Changes to a nanobody against TsgA13

The target was TsgA13, a putative ABC transporter glucose-binding protein from Haloferax volcanii.

Target sequence: TGGDTGDTDDTEASETTASEGTTSGTTTGDVETTDGGGPSEGETVNAAWVYISEIGDLGWSWAHDQARQAVDEQYDWLETEYTEAVAPSDSERVFEQYAQGDVDVIFGTTFGYQDPMYAVAEDYPDTVFEHATGYRTRENMGRYMGRIYEPRYLAGQATGMVTENNTIGYVAAFPIPEVVRSINAMALGARSVNPEATFKVRWVNAWFDPPTAREAANALIDEGCDVIAQEQDSPAAVRAASDAGVWTSGYNAPMGQFGGENYLISPIWDWTEFYGPTLESLHEGSWEADAFWGGMETGVPMLDEWGPNVSQEVKDQVAATEEQILNDELDVWAGSAFEGESDEFLFQEMSSFVEGVEGEVPS

Starting nanobody, numbered sequentially along the chain: EVQLVESGGGLVQPGGSLRLSCAASGFTFRSYKMYWVRQAPGKGLEWVSEISTGGSLTKYPDSVKGRFTISRDNAKNTLYLQMNSLRPEDTAVYYCARGSTYYQWGSGTFDYRGQGTLVTVSS

Backbone model:
């Protein structure tokens, strides 16, 4: 348990992170009560981040590391460290090294870390683990992710309003529920303002592969797509669209500098809105394993700044819809095949496209 | 077109409380770090509080820590400052200010501020 009696006070921590669903382990028999792992209240918290890629990628790992830097600066009771470019096959060793040391909490930032982290968490019950994008928990292992499909829907509206060909390209990573969800949300957003909009998807089958992502973007442009969106851990598809003079929407990080005159807007992450409250709870001794699933109301999933040539009409439309999302007045999935589906389904099980997305999700 | 309109100021006795509000428009409020700053008579601007885009991180100088609380309601585009245990030295015009770069962290500059609301703490 960790908790700092520091100058900053309470109440803002954990306030919006009450996600549904997570219970600590089902049958392990060890019930963590008030001591879910971590440091004693008021002591220094030592935290480590493990990243799949280099922090200079301007993508997923970059976004997490920006938040690490921010919390490191924010809290005088916090010590941070990180290891970058850790393949899933190496991650068990890295988690184990941290858990054997003086690290109180380990953040594993990619889906492929799930089983390695889950295994190490069993062996080190006094260490806290938090796993981004996963679905497994233990009494000392939480999970976290944001509803990026909310800003995806909003960026989708922008794509639908600017396309002249009614054909939008999406450079995608893997055909897993996380990515399918983003594609579907973007398509629903576009079609909410332009019923004739269609999406063409190309699968890179990697989170980070700039040459392949660029090639996929160019192929989509050659097929007639006049807007390129992407879900990659690099700006490569955005750069390709910019080089071709095509509208573009990025992902993970602000990408205006890469999209230039044709930049629309990007769904991006602000992980400080998760890491801040989580680290405060550790410092205060109140941390509990949970399944954080935060939407735009938490500030974790968000949009960056509009590109220089985006019309006021597009900005006004997106702002109006964003207000509805923030007020719980819009169900992104309304009218689709996924209307009424549980958060668990949306998180773990979505495997087919909505109307307007060409083809089928590969099996 | 950025507009920040403060309200809630007034005359209050030492030890009293006030809640300031700031209505924001003309920009995507939730994407910006926000500040309260103040200017006492004859003095320069003094930073009073800072809040992150989602509201989870807040900062205060020692002069107000424990007495002032910044908060935001992103659905209503409104920034707040709850001021408790007010002292005569808190007398100032209070301004709502937008951080000059959104998404970036740490103490920074701001690029727009409102017209301000006067808080007078007088025995």
């Amino acid at each position: 348990t960790g908790g700092d009696t520091g100058d900053t006070d309470d109440t803002e921590a954990s306030e919006t992170t009450a996600s549904e669903g997570t219970t600590s382990g089902t049958t392990t028999g060890d019930v963590e009560t008030t001591d879910g792992g971590g440091p004693s209240e008021g002591e220094t918290v030592n935290a480590a981040w493990v990243y799949i890629s280099e922090i200079g990628d301007l993508g997923w790992s970059w976004a997490h590391d920006q938040a690490r830097q921010a919390v490191d600066e924010q809290y005088d009771w916090l010590e941070t460290e990180y290891t970058e470019a850790v393949a899933p096959s190496d991650s068990e060793r890295v988690f184990e090294q941290y858990a054997q040391g003086d690290v109180d909490v380990i953040f594993g930032t990619t889906f492929g870390y799930q089983d390695p982290m889950y295994a190490v968490a069993e062996d080190y019950p006094d260490t806290v683990f938090e796993h981004a994008t996963g679905y497994r928990t233990r009494e000392n292992m939480g999970r976290y992710m944001g509803r990026i499909y909310e800003p995806r829907y909003l960026a989708g509206q922008a794509t639908g309003m600017v396309t002249e060909n009614n054909t939008i390209g999406y450079v995608a990573a893997f055909p897993i529920p996380e990515v399918v969800r983003s594609i579907n949300a973007m398509a629903l957003g576009a079609r909410s303002v332009n019923p004739e909009a269609t999406f063409k998807v190309r699968w890179v089958n990697a989170w980070f592969d700039p040459p392949t992502a660029r090639e996929a973007a160019n192929a989509l442009i050659d097929e007639g797509c006049d807007v390129i969106a992407q879900e990659q851990d690099s700006p490569a598809a955005v750069r390709a669209a910019s080089d071709a003079g095509v509208w573009t929407s990025g992902y993970n990080a602000p990408m205006g500098q890469f999209g230039g005159e044709n930049y629309l807007i990007s769904p991006i992450w602000d992980w400080t809105e998760f890491y801040g409250p989580t680290l405060e709870s550790l410092h205060e001794g109140s941390w509990e394993a949970d399944a954080f699933w935060g939407g735009m109301e938490t500030g974790v999933p968000m949009l960056d700044e509009w590109g220089p040539n985006v019309s006021q009409e597009v900005k006004d439309q997106v702002a109006a819809t964003e207000e509805q999302i923030l007020n719980d007045e819009l169900d992104v999935w309304a009218g689709s095949a996924f209307e009424g589906e549980s958060d668990e389904f949306l998180f773990q099980e979505m495997s087919s496209f909505v109307e307007g997305v060409e083809g089928e999700v590969p099996s | 077109e950025v507009q920040l309109v403060e309200s809630g100021g007034g005359l209050v006795q030492p030890g009293g409380s006030l809640r300031l509000s700031c209505a924001a428009s003309g920009f995507t409020f939730r994407s910006y770090k926000m500040y309260w700053v103040r200017q006492a008579p004859g003095k320069g601007l003094e930073w009073v509080s800072e809040i992150s885009t989602g509201g989870s991180l807040t900062k205060y100088p020692d002069s107000v820590k424990g007495r002032f609380t910044i908060s935001r309601d992103n659905a209503k585009n409104t920034l707040y400052l709850q001021m408790n245990s007010l002292r005569p030295e808190d007398t100032a015009v209070y301004y709502c200010a937008r951080g000059s770069t959104y998404y970036q962290w740490g103490s920074g500059t701001f690029d727009y501020r409102g017209q301000g609301t006067l808080v007078t703490v007088s025995s």

All structures and effects on binding described here were predicted by computation, and none was measured.

1. The first mutant carried P61A in the framework. The starting nanobody, the initial reference, could not be placed reliably on the target, so P61 had no assignable partner. Predicted binding stayed just as poor. The mutant found no definite site either, and the change was dropped.

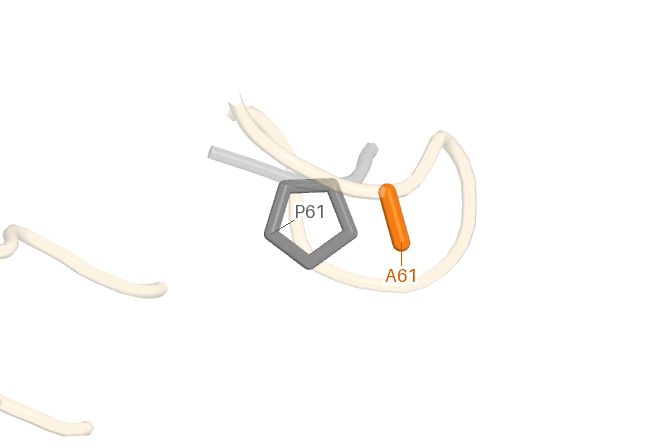
P61A, with no target residue near enough to draw; close-ups show the old side chain in gray, the new one in orange and any target residues in blue. Throughout, dashed lines are the polar contacts of just the one model drawn; only those that persist from model to model count as bonds in the text.

2. T28I replaced a CDR1 threonine, also without a defined partner, with a larger, nonpolar residue. In the model, this left the nanobody no better or worse at binding. Its placement remained uncertain, and the reference stood.

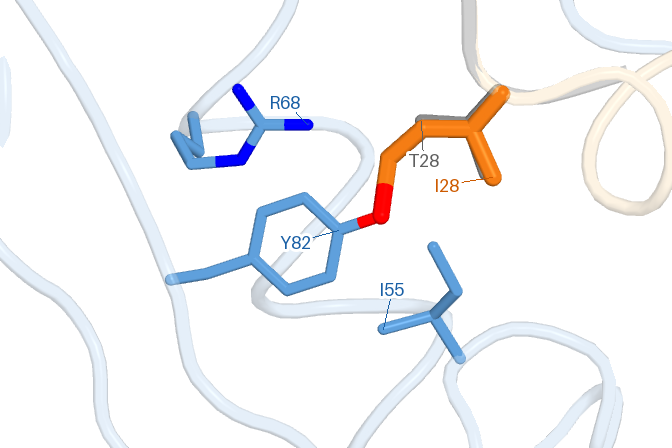
T28I near target I55, R68 and Y82, with the old binder superimposed on the new pose.

3. P61A was paired with Y102W, which enlarged an aromatic ring in CDR3; neither old residue had dependable contacts. The pair made no difference to the poor predicted binding. There was still no interface to interpret, and neither change was kept.

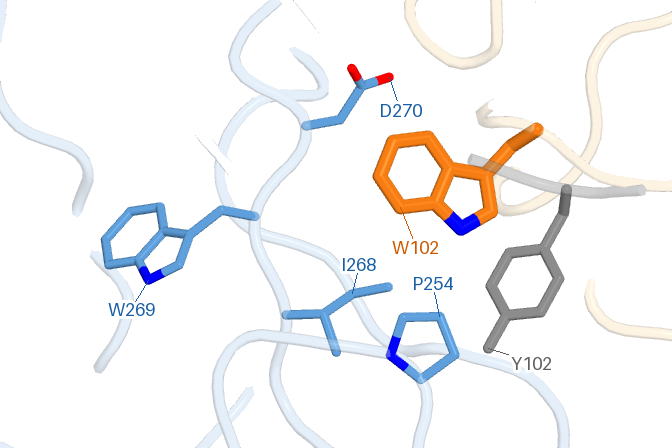
Y102W near target P254, I268, W269 and D270, with the old binder superimposed on the new pose.

4. W105K exchanged a CDR3 tryptophan, as yet without a settled partner, for a flexible, positively charged lysine. The computed verdict was a gain. The nanobody now took up a defined position, with its K105 against Q69 of a target helix, although that contact alone hardly explained the improvement. This mutant became the reference.

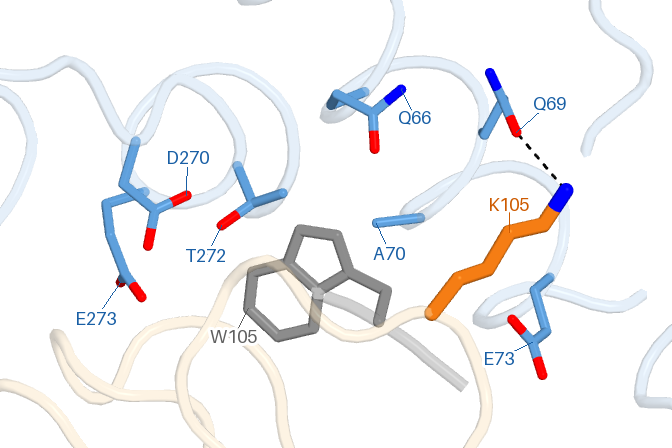
W105K with target Q66, Q69, A70, E73, D270, T272 and E273.

5. K33R in CDR1 was combined with Q104P and the reversion K105W in CDR3. Of the old residues, only K105 had a steady partner, target Q69. Predicted binding probably worsened. The nanobody lost its defined position, perhaps because proline restricted the loop backbone, though the three changes could not be separated. The reference was retained.

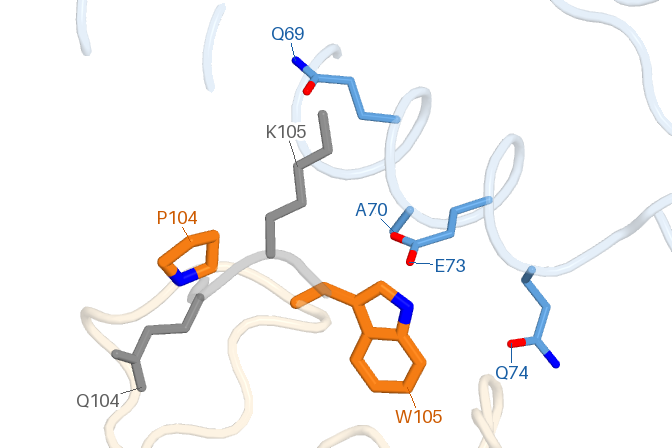
K105W and Q104P with target Q69, A70, E73 and Q74.

6. K33R and K105W came next with T101P in CDR3. In the reference, T101 lay against target E305 and K105 against target Q69. The model suggested that this mutant was probably a poorer binder. No reliable placement emerged, and it was set aside. Proline removes both threonine's hydroxyl and the backbone NH, which may have disturbed the loop, but it was not tested alone.

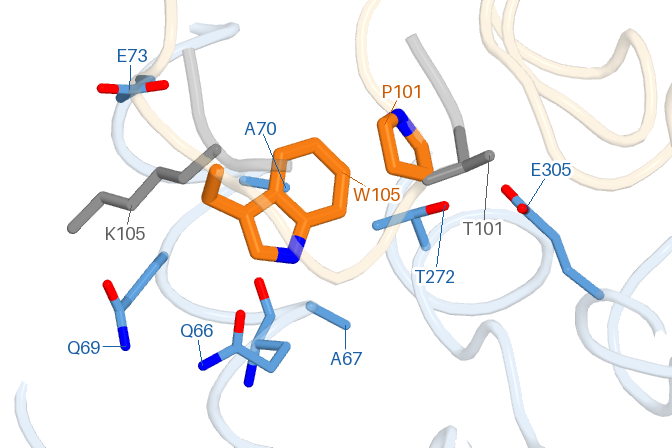
K105W and T101P with target Q66, A67, Q69, A70, E73, T272 and E305.

7. K33R and K105W were then joined by T53Y in CDR2, where the threonine had hydrogen-bonded to target D270. Together they made predicted binding weaker. The complex again became ill-defined, and the reference stayed. A bulky tyrosine may not have fitted where a short side chain reached the carboxylate, although the accompanying changes could have contributed.

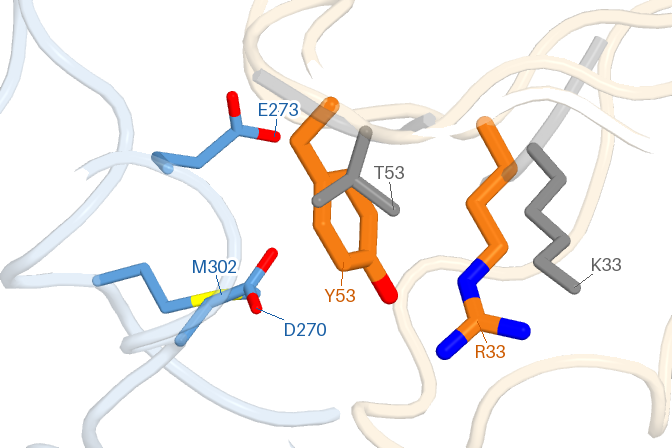
T53Y and K33R with target D270, E273 and M302.

8. K33R and K105W were tried with K65E, a charge reversal in the framework. Neither K33 nor K65 had touched the target consistently, while K105 lay on target Q69. The predicted verdict was a gain, and this mutant became the reference. The nanobody shifted, and its W105 packed along target A70, E73 and Q74, hydrogen-bonding to Q74. Binder T53 gained side-chain and backbone hydrogen bonds to target E273, and binder K59 formed a salt bridge with target E73, while binder R30 lost its hydrogen bond to the backbone of target L303. The broad indole plausibly suited this helix surface, yet tryptophan had also been present in every design that lacked a clear pose. K65E distinguished this mutant from the previous three, but so did the absence of their proline or tyrosine changes. Neither R33 nor E65 made a steady contact, so the cause of the shift remained unclear.

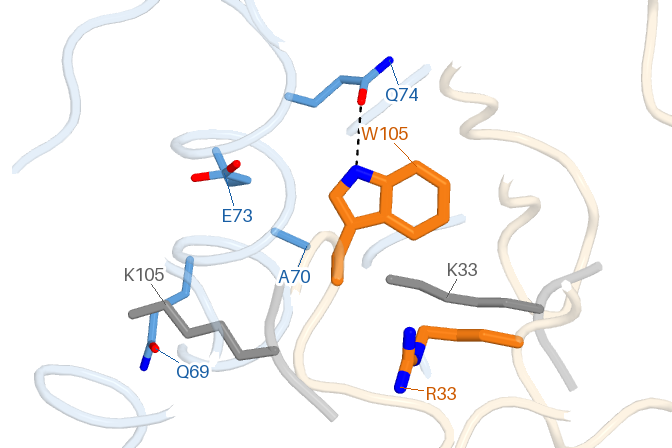
K105W and K33R with target Q69, A70, E73 and Q74.

9. P61A was made on the new reference, where P61 had no lasting contact with the target. Predicted binding held about level. The alanine found no partner either, and binder Y103 stopped packing against target Q66 at no evident cost. The change was not carried forward.

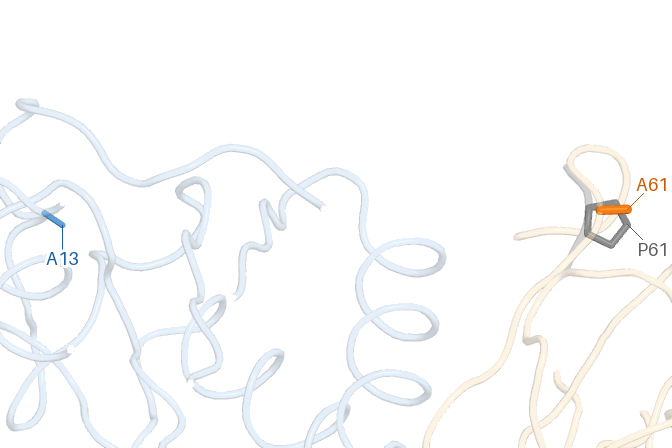
P61A with target A13.

10. P61A was combined with T109E, which put a negative charge in CDR3; neither old residue had engaged the target steadily. In the model, the nanobody appeared to bind about as well as before. The new side chains also stayed out of the interface, which probably explained the indifference, although binder L57 lost its packing against target Q74. The reference was unchanged.

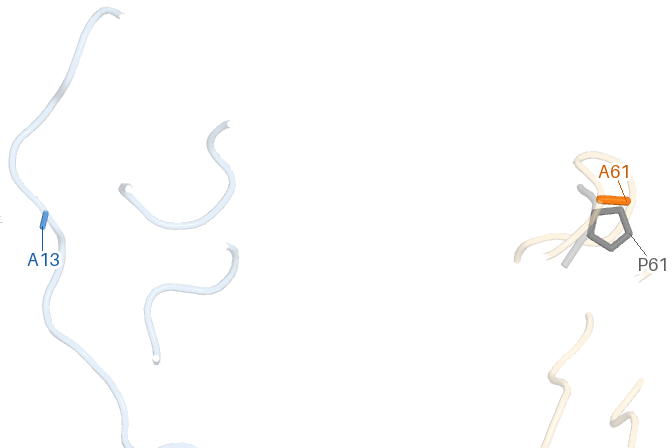
P61A in the double mutant, with target A13.

11. T28I in CDR1 was combined with R98K and S100K in CDR3. T28 had only grazed target W306, and the other two had no regular partners. These changes made predicted binding far stronger, and all three entered the reference. The pose shifted, and binder I28 packed against target E305 and W306, while neither lysine made a steady contact. Isoleucine's larger hydrocarbon surface would suit a tryptophan ring and the aliphatic stem of a glutamate, making it the most visible explanation. Still, T28I alone had not helped the starting nanobody, so any benefit apparently depended on context, and the lysines may have acted by reshaping CDR3.

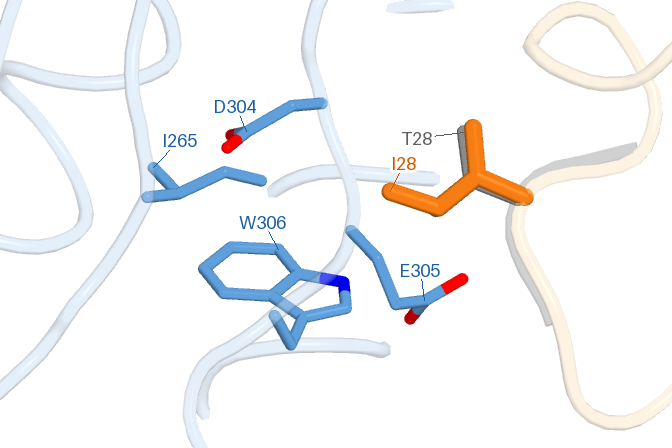
T28I with target I265, D304, E305 and W306.

12. Y102W, T109D and Y112S were all in CDR3. Y102 had nestled among target W62, P254, I268, D270 and M302 and hydrogen-bonded to the backbone of target W269, whereas T109 and Y112 had no stable contacts. The computed verdict was roughly neutral, and the reference stood. Binder W102 kept those packing partners and added target Q66, but lost the hydrogen bond. Binder R30 left target L326 for target M296 and M302, and hydrogen-bonded to the backbone of target P301. The site seemed to accept either aromatic residue, with added packing perhaps offsetting the lost bond.

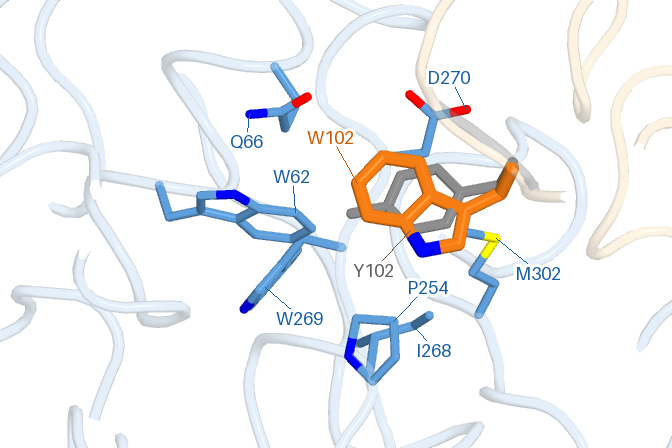
Y102W with target W62, Q66, P254, I268, W269, D270 and M302.

13. S56H altered a CDR2 serine that had packed against target E273 and P277. It had also hydrogen-bonded to the backbone of target T272 and, through both its side chain and backbone, to target E273. Predicted binding worsened greatly. The nanobody could no longer be placed with confidence, and the change was discarded. An imidazole was probably too large for this close polar network and unable to reproduce the hydroxyl's geometry.

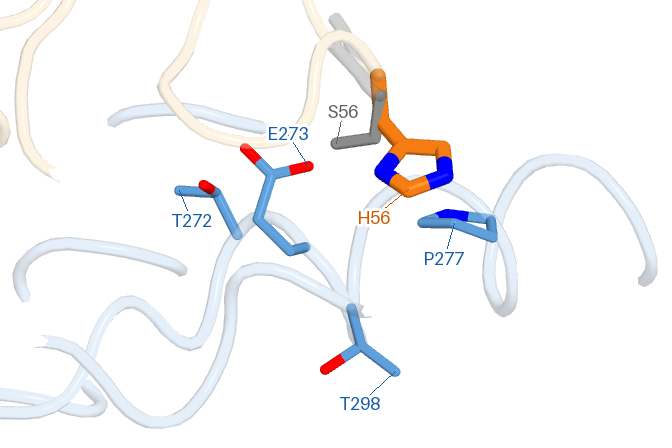
S56H with target T272, E273, P277 and T298.

14. P61A was tried alone on the current reference, where the proline still had no steady partner. In the model, it left binding essentially where it was. Alanine likewise stayed clear of the interface, and the loss of packing between binder R30 and target L326 seemed to matter little. The reference remained.

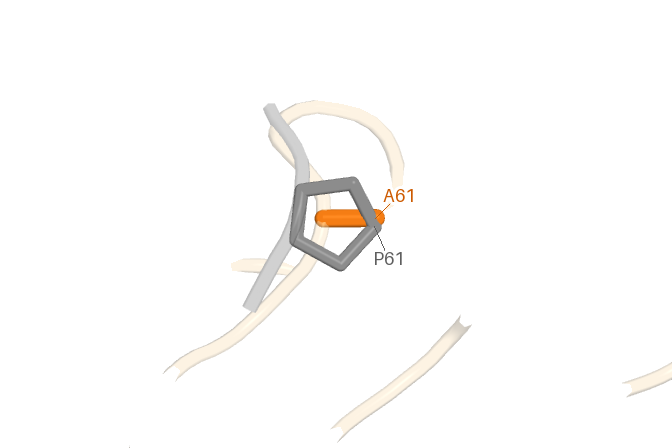
P61A, with no target residue within drawing distance.

15. P61A was paired with T109D, at two positions without persistent target contacts. The pair made predicted binding slightly stronger, and both were kept. The pose shifted, though neither new residue settled against the target. Since P61A alone had been neutral on this reference, the aspartate probably tipped the balance, but it had brought no net gain alongside Y102W and Y112S. The contacts did not explain this small effect.

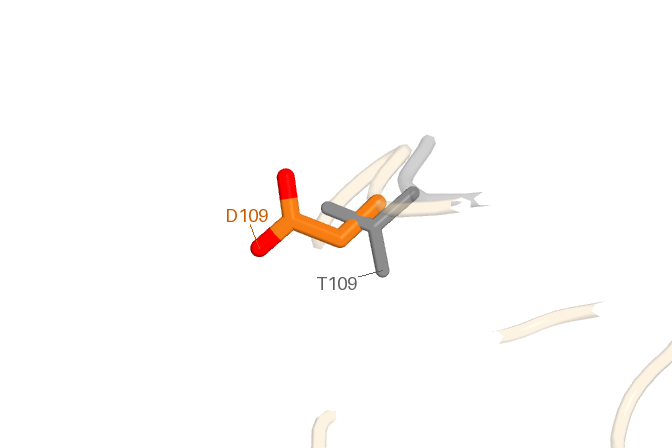
T109D, with no target residue close enough to show.

That last mutant was the best design, predicted to bind far better than the start and with a confidently modelled interface. It carried T28I, K33R, P61A, K65E, R98K, S100K and T109D, with the original tryptophan restored at 105.

Final sequence: EVQLVESGGGLVQPGGSLRLSCAASGFIFRSYRMYWVRQAPGKGLEWVSEISTGGSLTKYADSVEGRFTISRDNAKNTLYLQMNSLRPEDTAVYYCAKGKTYYQWGSGDFDYRGQGTLVTVSS

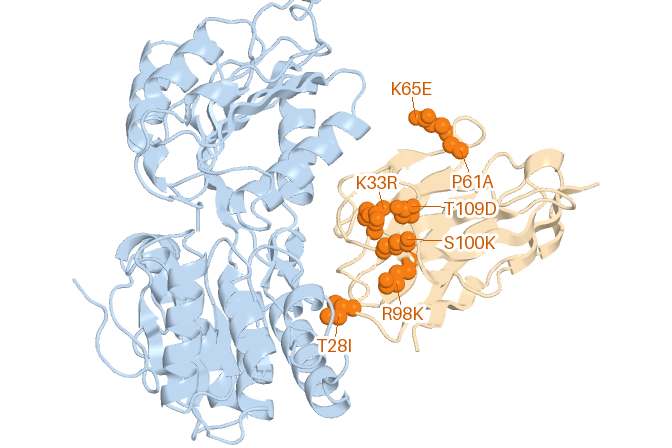
The final complex, with the target in pale blue, the binder in pale orange and side chains that differ from the start as orange spheres.

Against this target, the predictions favored small CDR2 residues able to donate hydrogen bonds. Binder S52, T53, G54 and S56 surrounded target E273 with side-chain and backbone bonds, and T53 also reached target D270. Beside them, the binder's nonpolar L57 packed against target A70, Q74, Y75 and T272, and its positive K59 paired with target E73.

In CDR3, the favored design used aromatics: tyrosine at 102, with tryptophan tolerated, in the patch around target W62, I268 and M302; Y103 against target W62 and Q66; and W105 along target A70, E73 and Q74. In CDR1, it set a hydrophobic I28 against target E305 and W306, supported by hydrogen bonds from Y32 to target E305 and from S31 to the backbone of target L303, and by a salt bridge from R30 to target E322. Many of these positions were never varied, so their preferences were inferred from contacts alone.

The predictions argued most clearly against bulk at binder position 56. More tentatively, because those changes came in combinations, they also disfavored a large ring at 53 and proline at 101 or 104.